Mutating a minibinder against a Grimontia marina helix-turn-helix protein

The surface this binder covers is mostly helical, with a band of hydrophobic side chains bordered by arginines, lysines and other polar groups. It belongs to a helix-turn-helix protein from Grimontia marina, and the sequence used here may be just one domain. The structures and binding effects below are all computed estimates that would need confirming by experiment.

Target sequence: MDPIVVYLKAVRRQMGYTQQQVAALCPELSLKTLGRIESGETSMTIKHLRQLMDCYKLTLADVADGERQQRRLVTEDVRAAICKLPERYYSTFISLIELIAKEKAER

Starting binder: STADLDRPPTPEEVADMKSPERTGIFLNALTYTSDAIEELRDTADPAVYAEMRRQYEGLRRAFLELMPARNA

Here is the predicted structure of the unmutated complex.
């Protein structure tokens, strides 16, 4: 799947928007089309991209940075990457990742 | 623990997180943990699942606070 689509889907999810909510805010992007774009079934047009950017309040610079980070982090261990975050965020991420790992091991 | 997330971020923490690299790391870590927690929804101990959700939601709120364009 295109790294730009991966990035935009991650932004939508973390903003807490459903695909339906996003389609309601994007006059030329139907729910069906958004679902197909995010599943990789259809290609995103430049018009679709600009509507999503408007909806999420992203610039082209944000999208370019997001694409670069998606390409970089596909092969990088999340645990190693979060060490670059301020301790305010890093400490909770480590606690959460350890909970997840322990629970997966028990299942 | 979410103890560090209960206090407001320092100005240095806010400035550090203006880096697109760090913002991307944060977003990817949120995505990874969200996916991993959802895979466990039907099999995890309910109390543990609730705690994972609580920590994840705290991080998600902290991320959204760093994104000033998200006022809704």

The binder has 72 residues, with an opening loop followed by three helices. Its second helix runs across target Ile82, Leu85, Phe93 and Ile100, while the third lies alongside target Leu96 and Leu99. The loop and first helix sit by target Arg88 and Tyr89. Each mutant is made from the best design so far, the parent, and compared with it.

Mutant 1. If methionine 52 is changed to alanine, the parent is predicted to be far outperformed as a binder. In the third helix, Met52 packs against target Leu96, Leu99 and Ile100, whereas alanine only grazes the two leucines. Less contact giving a better result suggests that the methionine is crowded, and that a small side chain lets the helices settle against the target. This mutant becomes the parent.

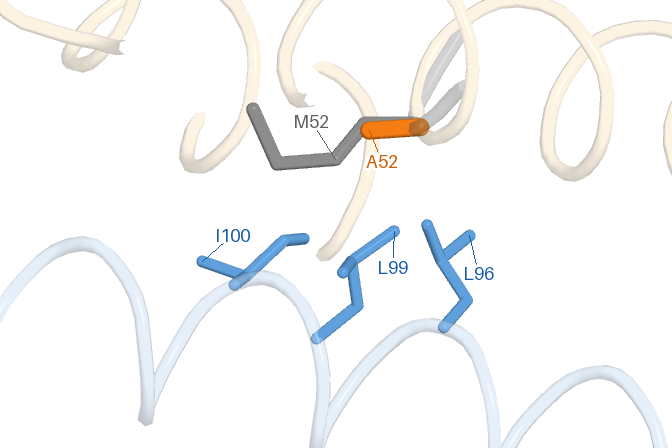
Methionine 52 to alanine beside target Leu96, Leu99 and Ile100, with the old side chain gray, the new one orange and target residues blue. Dashes in these pictures mark polar contacts in a single prediction; the text counts only contacts that most of the models share.

Mutant 2. Changing proline 20 to alanine and threonine 33 to valine is predicted to be unfavorable for binding. Both sit in the second helix. Pro20 rests on target Asp65, a contact alanine does not keep, while Val33 packs on target Phe93 and Leu96 just as threonine does. Losing the rigid proline or the threonine hydroxyl could be responsible, and the parent keeps both.

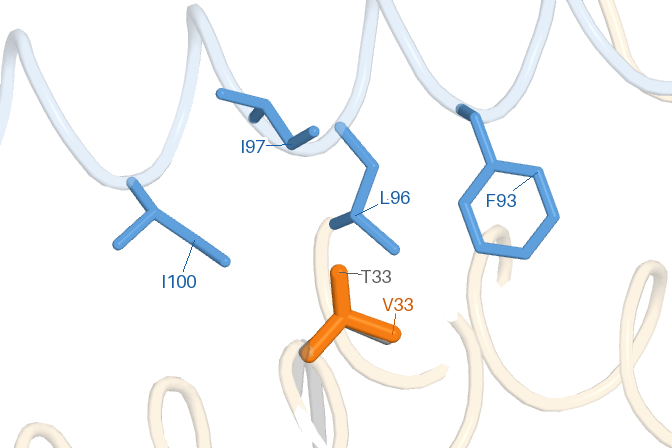
Threonine 33 to valine, with target Phe93, Leu96, Ile97 and Ile100.

Mutant 3. In the models, arginine 7 to lysine appears to compromise binding. Either residue in this loop position makes a backbone hydrogen bond with target Arg88, and lysine even avoids arginine's close approach to that like charge. The local contacts therefore don't explain the decline. Farther away, binder Glu21 and Ser34 lose polar links to target Arg72 and Arg13, respectively. Arg7 stays.

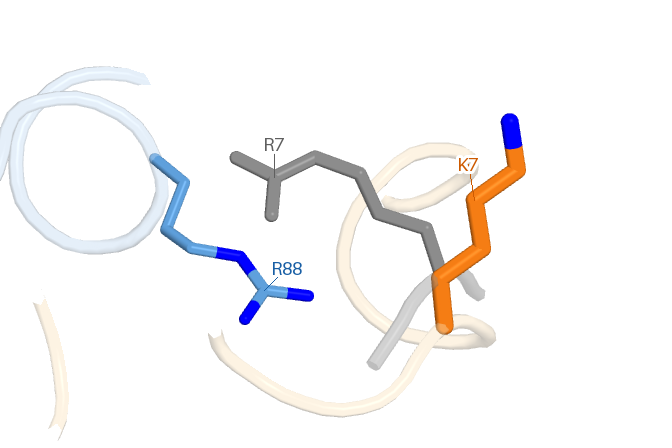
Arginine 7 to lysine near target Arg88, with the old binder laid onto the new pose.

Mutant 4. With aspartate 4 to proline and tyrosine 32 to glutamate, the modelled association seems to deteriorate sharply. In the loop, Pro4 preserves the packing and backbone hydrogen bond with target Arg88, but gives up a negative charge beside it. In the second helix, Glu32 still touches target Val78, though a carboxylate is a poorer partner for valine than an aromatic ring. Either mismatch might be costly, and neither mutation is kept.

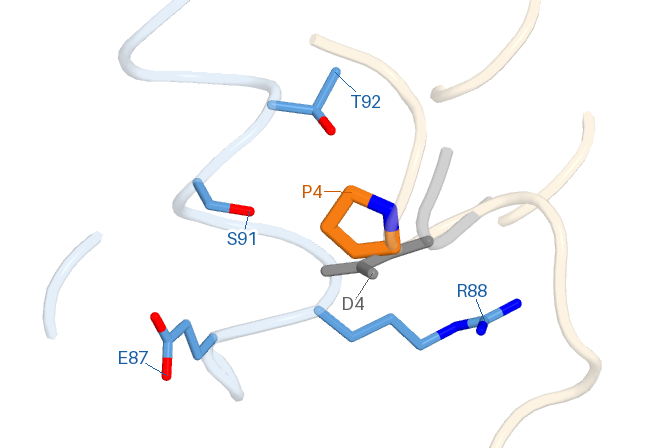
Aspartate 4 to proline, with target Glu87, Arg88, Ser91 and Thr92.

Mutant 5. Should leucine 5 and arginine 60 both become tyrosine, the parent is expected to remain much the better binder. Leu5 nestles against target Arg88, Tyr89 and Thr92, but tyrosine reaches only Thr92, and neighboring loop residues lose backbone hydrogen bonds. In the third helix, Arg60 packs on target Gln14 and bonds to its backbone, while Tyr60 finds no lasting partner. The rings seem to loosen two separate attachments, so the parent stands.

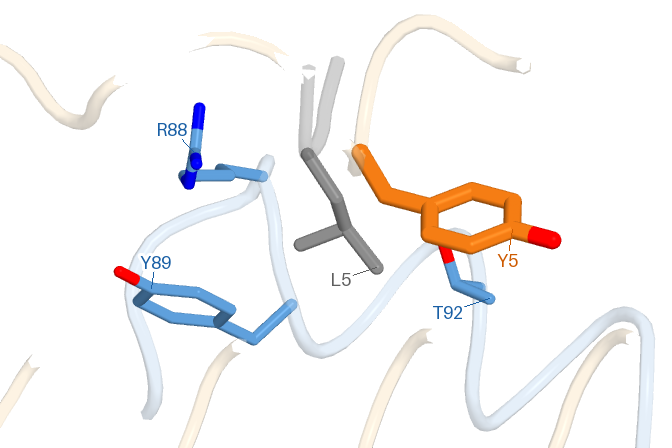
Leucine 5 to tyrosine, with target Arg88, Tyr89 and Thr92.

Mutant 6. Threonine 2 to glutamine with isoleucine 25 to tyrosine is predicted to be highly unfavorable for binding. Thr2 only brushes target Thr92, but Ile25, in the second helix, fits among target Ala81, Ile82, Lys84 and Leu85. The mutant cannot be placed reliably on the target, so its contacts are unknown. An oversized ring in the isoleucine's niche is the likelier cause, and the pair is dropped.

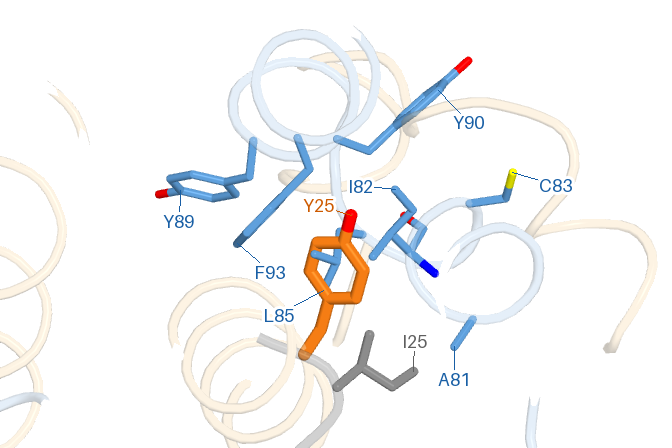
Isoleucine 25 to tyrosine, laid onto the earlier design's pose near target Ala81, Ile82, Leu85, Tyr89 and Phe93.

Mutant 7. By the calculations, serine 34 to glutamine with phenylalanine 63 to tyrosine appears to boost binding. Ser34, in the second helix, hydrogen bonds to target Arg13. The longer glutamine keeps that bond, packs against the arginine and also bonds to target Gln14. Neither ring at position 63, in the third helix, has a stable target contact. The amide's reach is the more visible explanation, although the mutations are not tested separately. Both pass into the new parent.

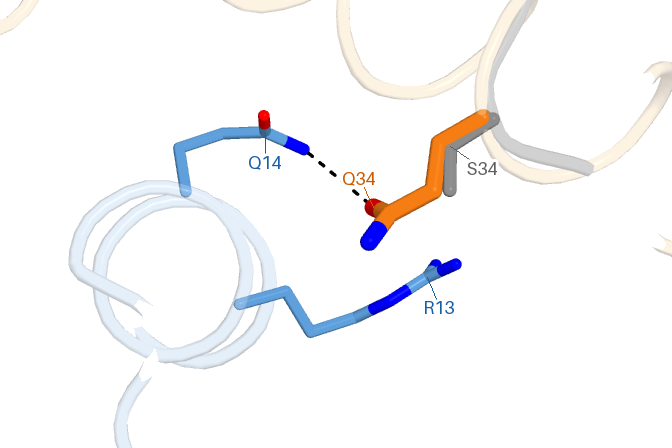
Serine 34 to glutamine, with target Arg13 and Gln14.

Mutant 8. With phenylalanine 26 to serine and alanine 36 to valine, the predicted association seems to deteriorate severely. In the parent's second helix, Phe26 packs on target Tyr89 and Phe93, and Ala36 sits against target Ile100. No trustworthy arrangement of the mutant complex emerges. Serine may leave a hole in the aromatic cluster, valine may crowd the isoleucine, or both. The parent is unchanged.

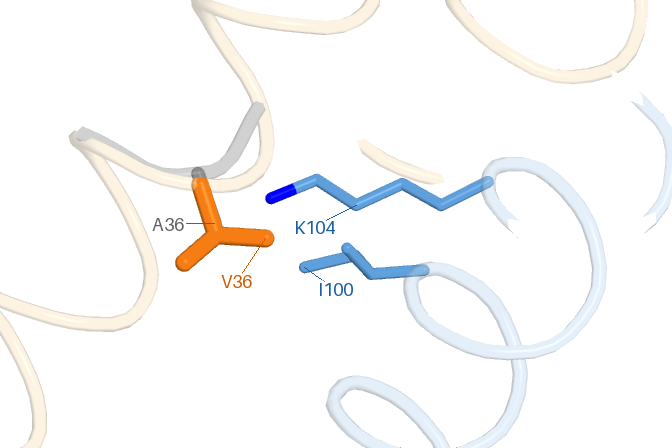
Alanine 36 to valine, laid onto the earlier design's pose beside target Ile100 and Lys104.

Mutant 9. If glutamine 34 becomes threonine and leucine 66 becomes valine, the parent is predicted to be the better binder by a wide margin. Thr34 still bonds to target Gln14 but loses its hold on target Arg13, which both serine and glutamine reach. At position 66, in the third helix, either residue merely skims target Tyr89. Losing Arg13 is a plausible cause, though the branched side chains may also suit their helices less well. Neither is adopted.

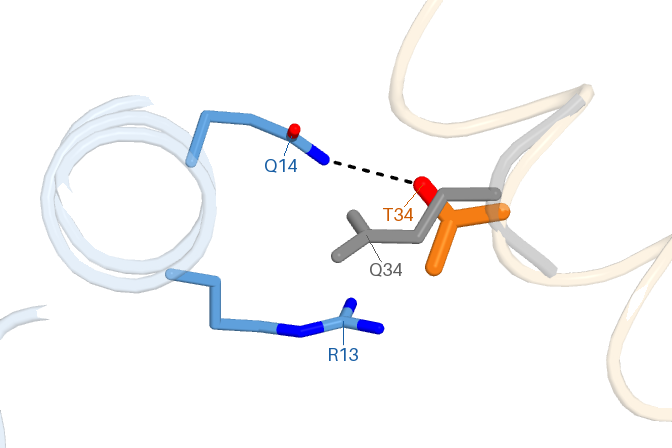
Glutamine 34 to threonine, with target Arg13 and Gln14.

Mutant 10. Arginine 60 to glutamate is computed to be strongly unfavorable for binding. Glutamate gains a salt bridge to target Arg13 but surrenders the packing and backbone hydrogen bond at target Gln14. Binder Glu21 also loses its contact with target Arg72. Arginine can donate a hydrogen bond to a backbone carbonyl and a carboxylate cannot, so the new charge pair seems a poor trade. Tyrosine likewise misses Gln14 in mutant 5. Arg60 remains.

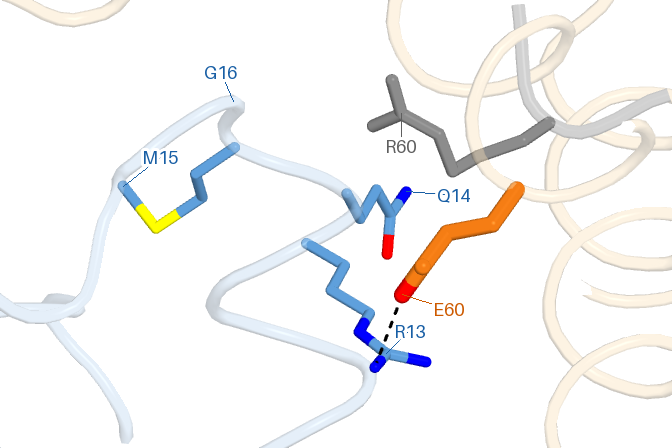
Arginine 60 to glutamate, with target Arg13, Gln14, Met15 and Gly16.

Mutant 11. In the predictions, proline 8 to glutamate appears to be neutral. This loop position only grazes target Arg88 with either side chain, and the new negative charge forms no salt bridge. Nearby backbone bonding to Arg88 shifts from binder Asp4 to Leu5. The position looks tolerant, but with no clear gain the parent keeps its proline.

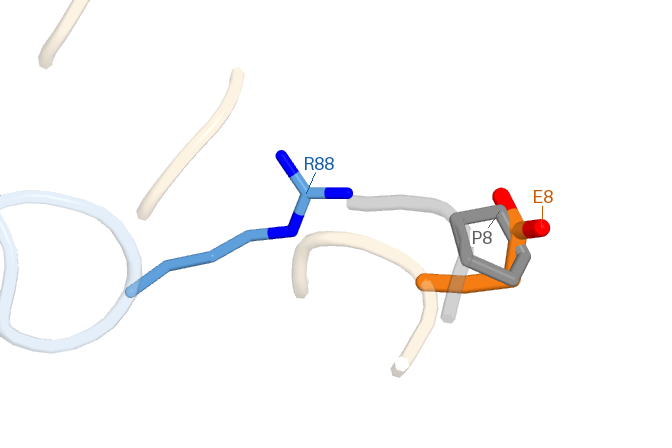
Proline 8 to glutamate, with target Arg88.

Mutant 12. With glutamate 21 to leucine and leucine 64 to isoleucine, the computed association seems to weaken. Near the start of the second helix, Glu21 forms salt bridges with target Arg72 and Lys84. Leucine cannot, and makes only a backbone hydrogen bond with target Gln69. In the third helix, Ile64 packs on target Met15 as leucine does. The missing charge is the likelier explanation, and both mutations are set aside.

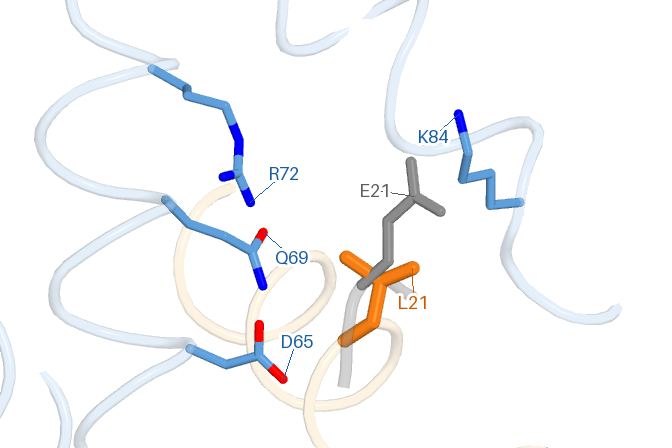
Glutamate 21 to leucine, with target Asp65, Gln69, Arg72 and Lys84.

Mutant 13. If glutamate 39 becomes glutamine and methionine 67 becomes leucine, the parent is expected to be roughly matched as a binder. Late in the second helix, Gln39 replaces a salt bridge to target Lys104 with a hydrogen bond. Leu67, in the third helix, loses methionine's faint contact with target Val11 and Leu58. A neutral polar partner seems sufficient for this lysine. The parent carries on unchanged.

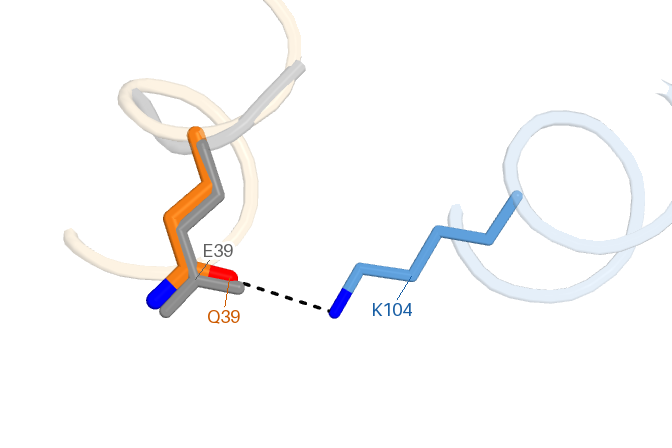
Glutamate 39 to glutamine, with target Lys104.

Mutant 14. Isoleucine 25 to valine with leucine 66 to tryptophan is modelled as unfavorable for binding. Valine still packs on target Leu73, Ala81, Ile82 and Leu85 but no longer reaches Lys84. Tryptophan, for all its bulk, stays on the fringe of target Tyr89. Together with mutant 6, this hints that isoleucine is well sized for its niche, though each comparison includes a second mutation. Neither change is retained.

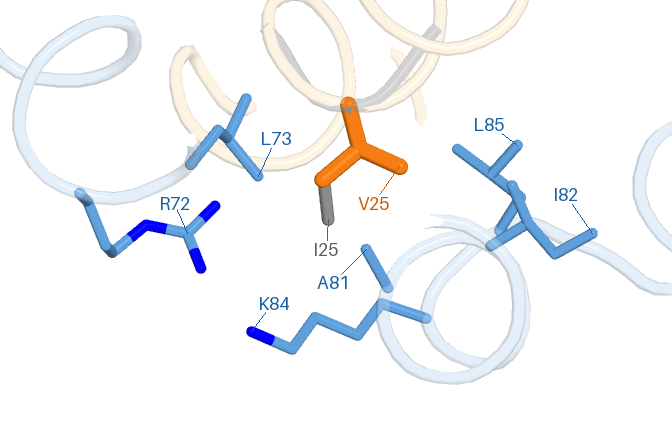
Isoleucine 25 to valine, with target Arg72, Leu73, Ala81, Ile82, Lys84 and Leu85.

Mutant 15. As modelled, alanine 29 to phenylalanine with valine 48 to histidine appears to compromise binding badly. Ala29, in the second helix, touches target Phe93, and the ring extends this to Val78, Ala81, Ile82 and Ile97. However, binder Ile25 loses target Ile82 and binder Tyr32 loses target Val78, suggesting that the ring displaces its neighbors. In the third helix, His48 gains a hydrogen bond to target Glu103 but gives up valine's packing on Leu99. The parent stays.

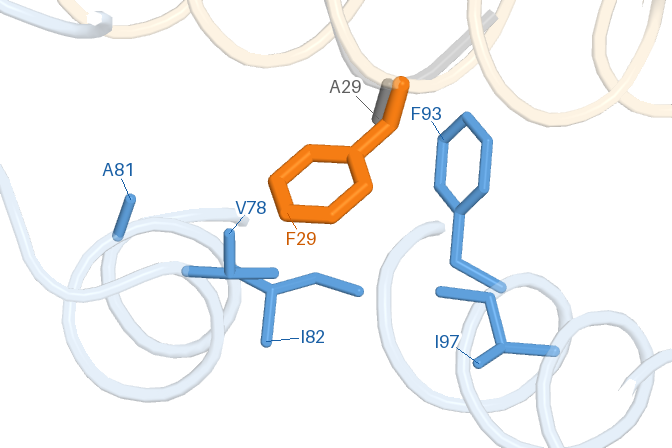
Alanine 29 to phenylalanine, with target Val78, Ala81, Ile82, Phe93 and Ile97.

Mutant 16. With glutamate 13 to arginine and alanine 52 to leucine, the predicted association seems to deteriorate greatly. The binder's Glu13, in the first helix, packs on target Arg88, and the replacement brings like charges together. Leu52 restores the packing on target Leu96, Leu99 and Ile100 that methionine makes in the starting design. Repulsion and renewed crowding could both contribute, and the pair is discarded.

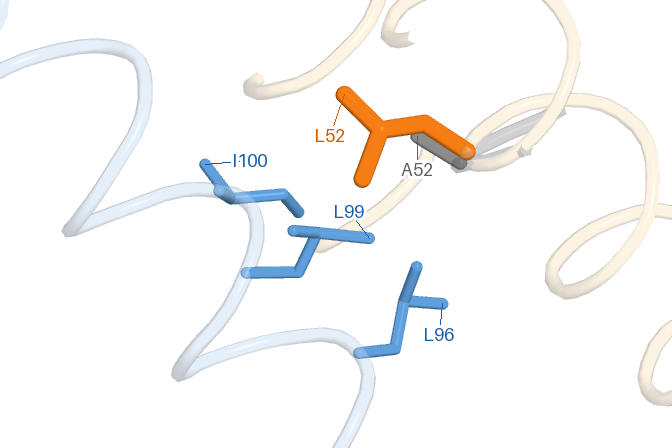
Alanine 52 to leucine, with target Leu96, Leu99 and Ile100.

The best design overall is mutant 7, which carries methionine 52 to alanine, serine 34 to glutamine and phenylalanine 63 to tyrosine. It is predicted to bind far better than the starting design, and its interface is modelled with confidence.

Final binder: STADLDRPPTPEEVADMKSPERTGIFLNALTYTQDAIEELRDTADPAVYAEARRQYEGLRRAYLELMPARNA

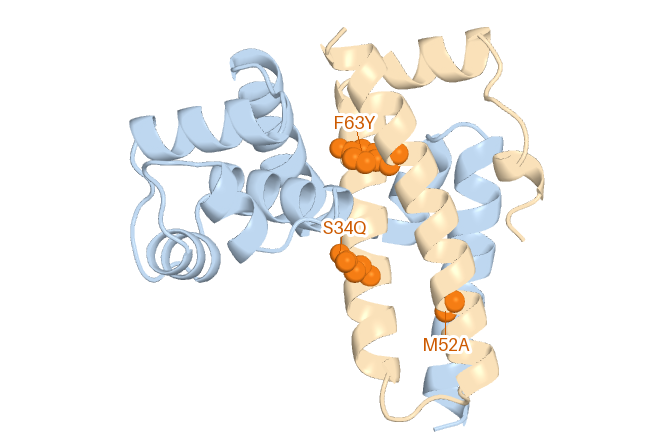
The whole final complex, with the target pale blue, the binder pale orange and side chains that differ from the start as orange spheres.

For this target, the predictions favor a hydrophobic center with carefully sized side chains. Binder Ile25 fills the niche by target Ile82 and Leu85, Phe26 meets target Tyr89 and Phe93, and Leu5 holds the loop against target Tyr89 and Thr92. Small residues are favored at binder position 52, facing target Leu96 and Leu99, and probably at 29 and 36. The evidence is firmest at 52, where alanine is tested alone.

Around that center, the models favor long polar side chains: binder Gln34 for target Arg13 and Gln14, Arg60 for the target's Gln14 backbone, and Glu21 for target Arg72 and Lys84. Arginine is preferred to lysine at binder position 7, while 8, 39 and 67 accept the replacements tried. The changes to avoid are extra bulk in the tight center, loss of the aromatic ring at 26, trading Arg60's backbone bond for a salt bridge and, more tentatively, added positive charge beside target Arg88.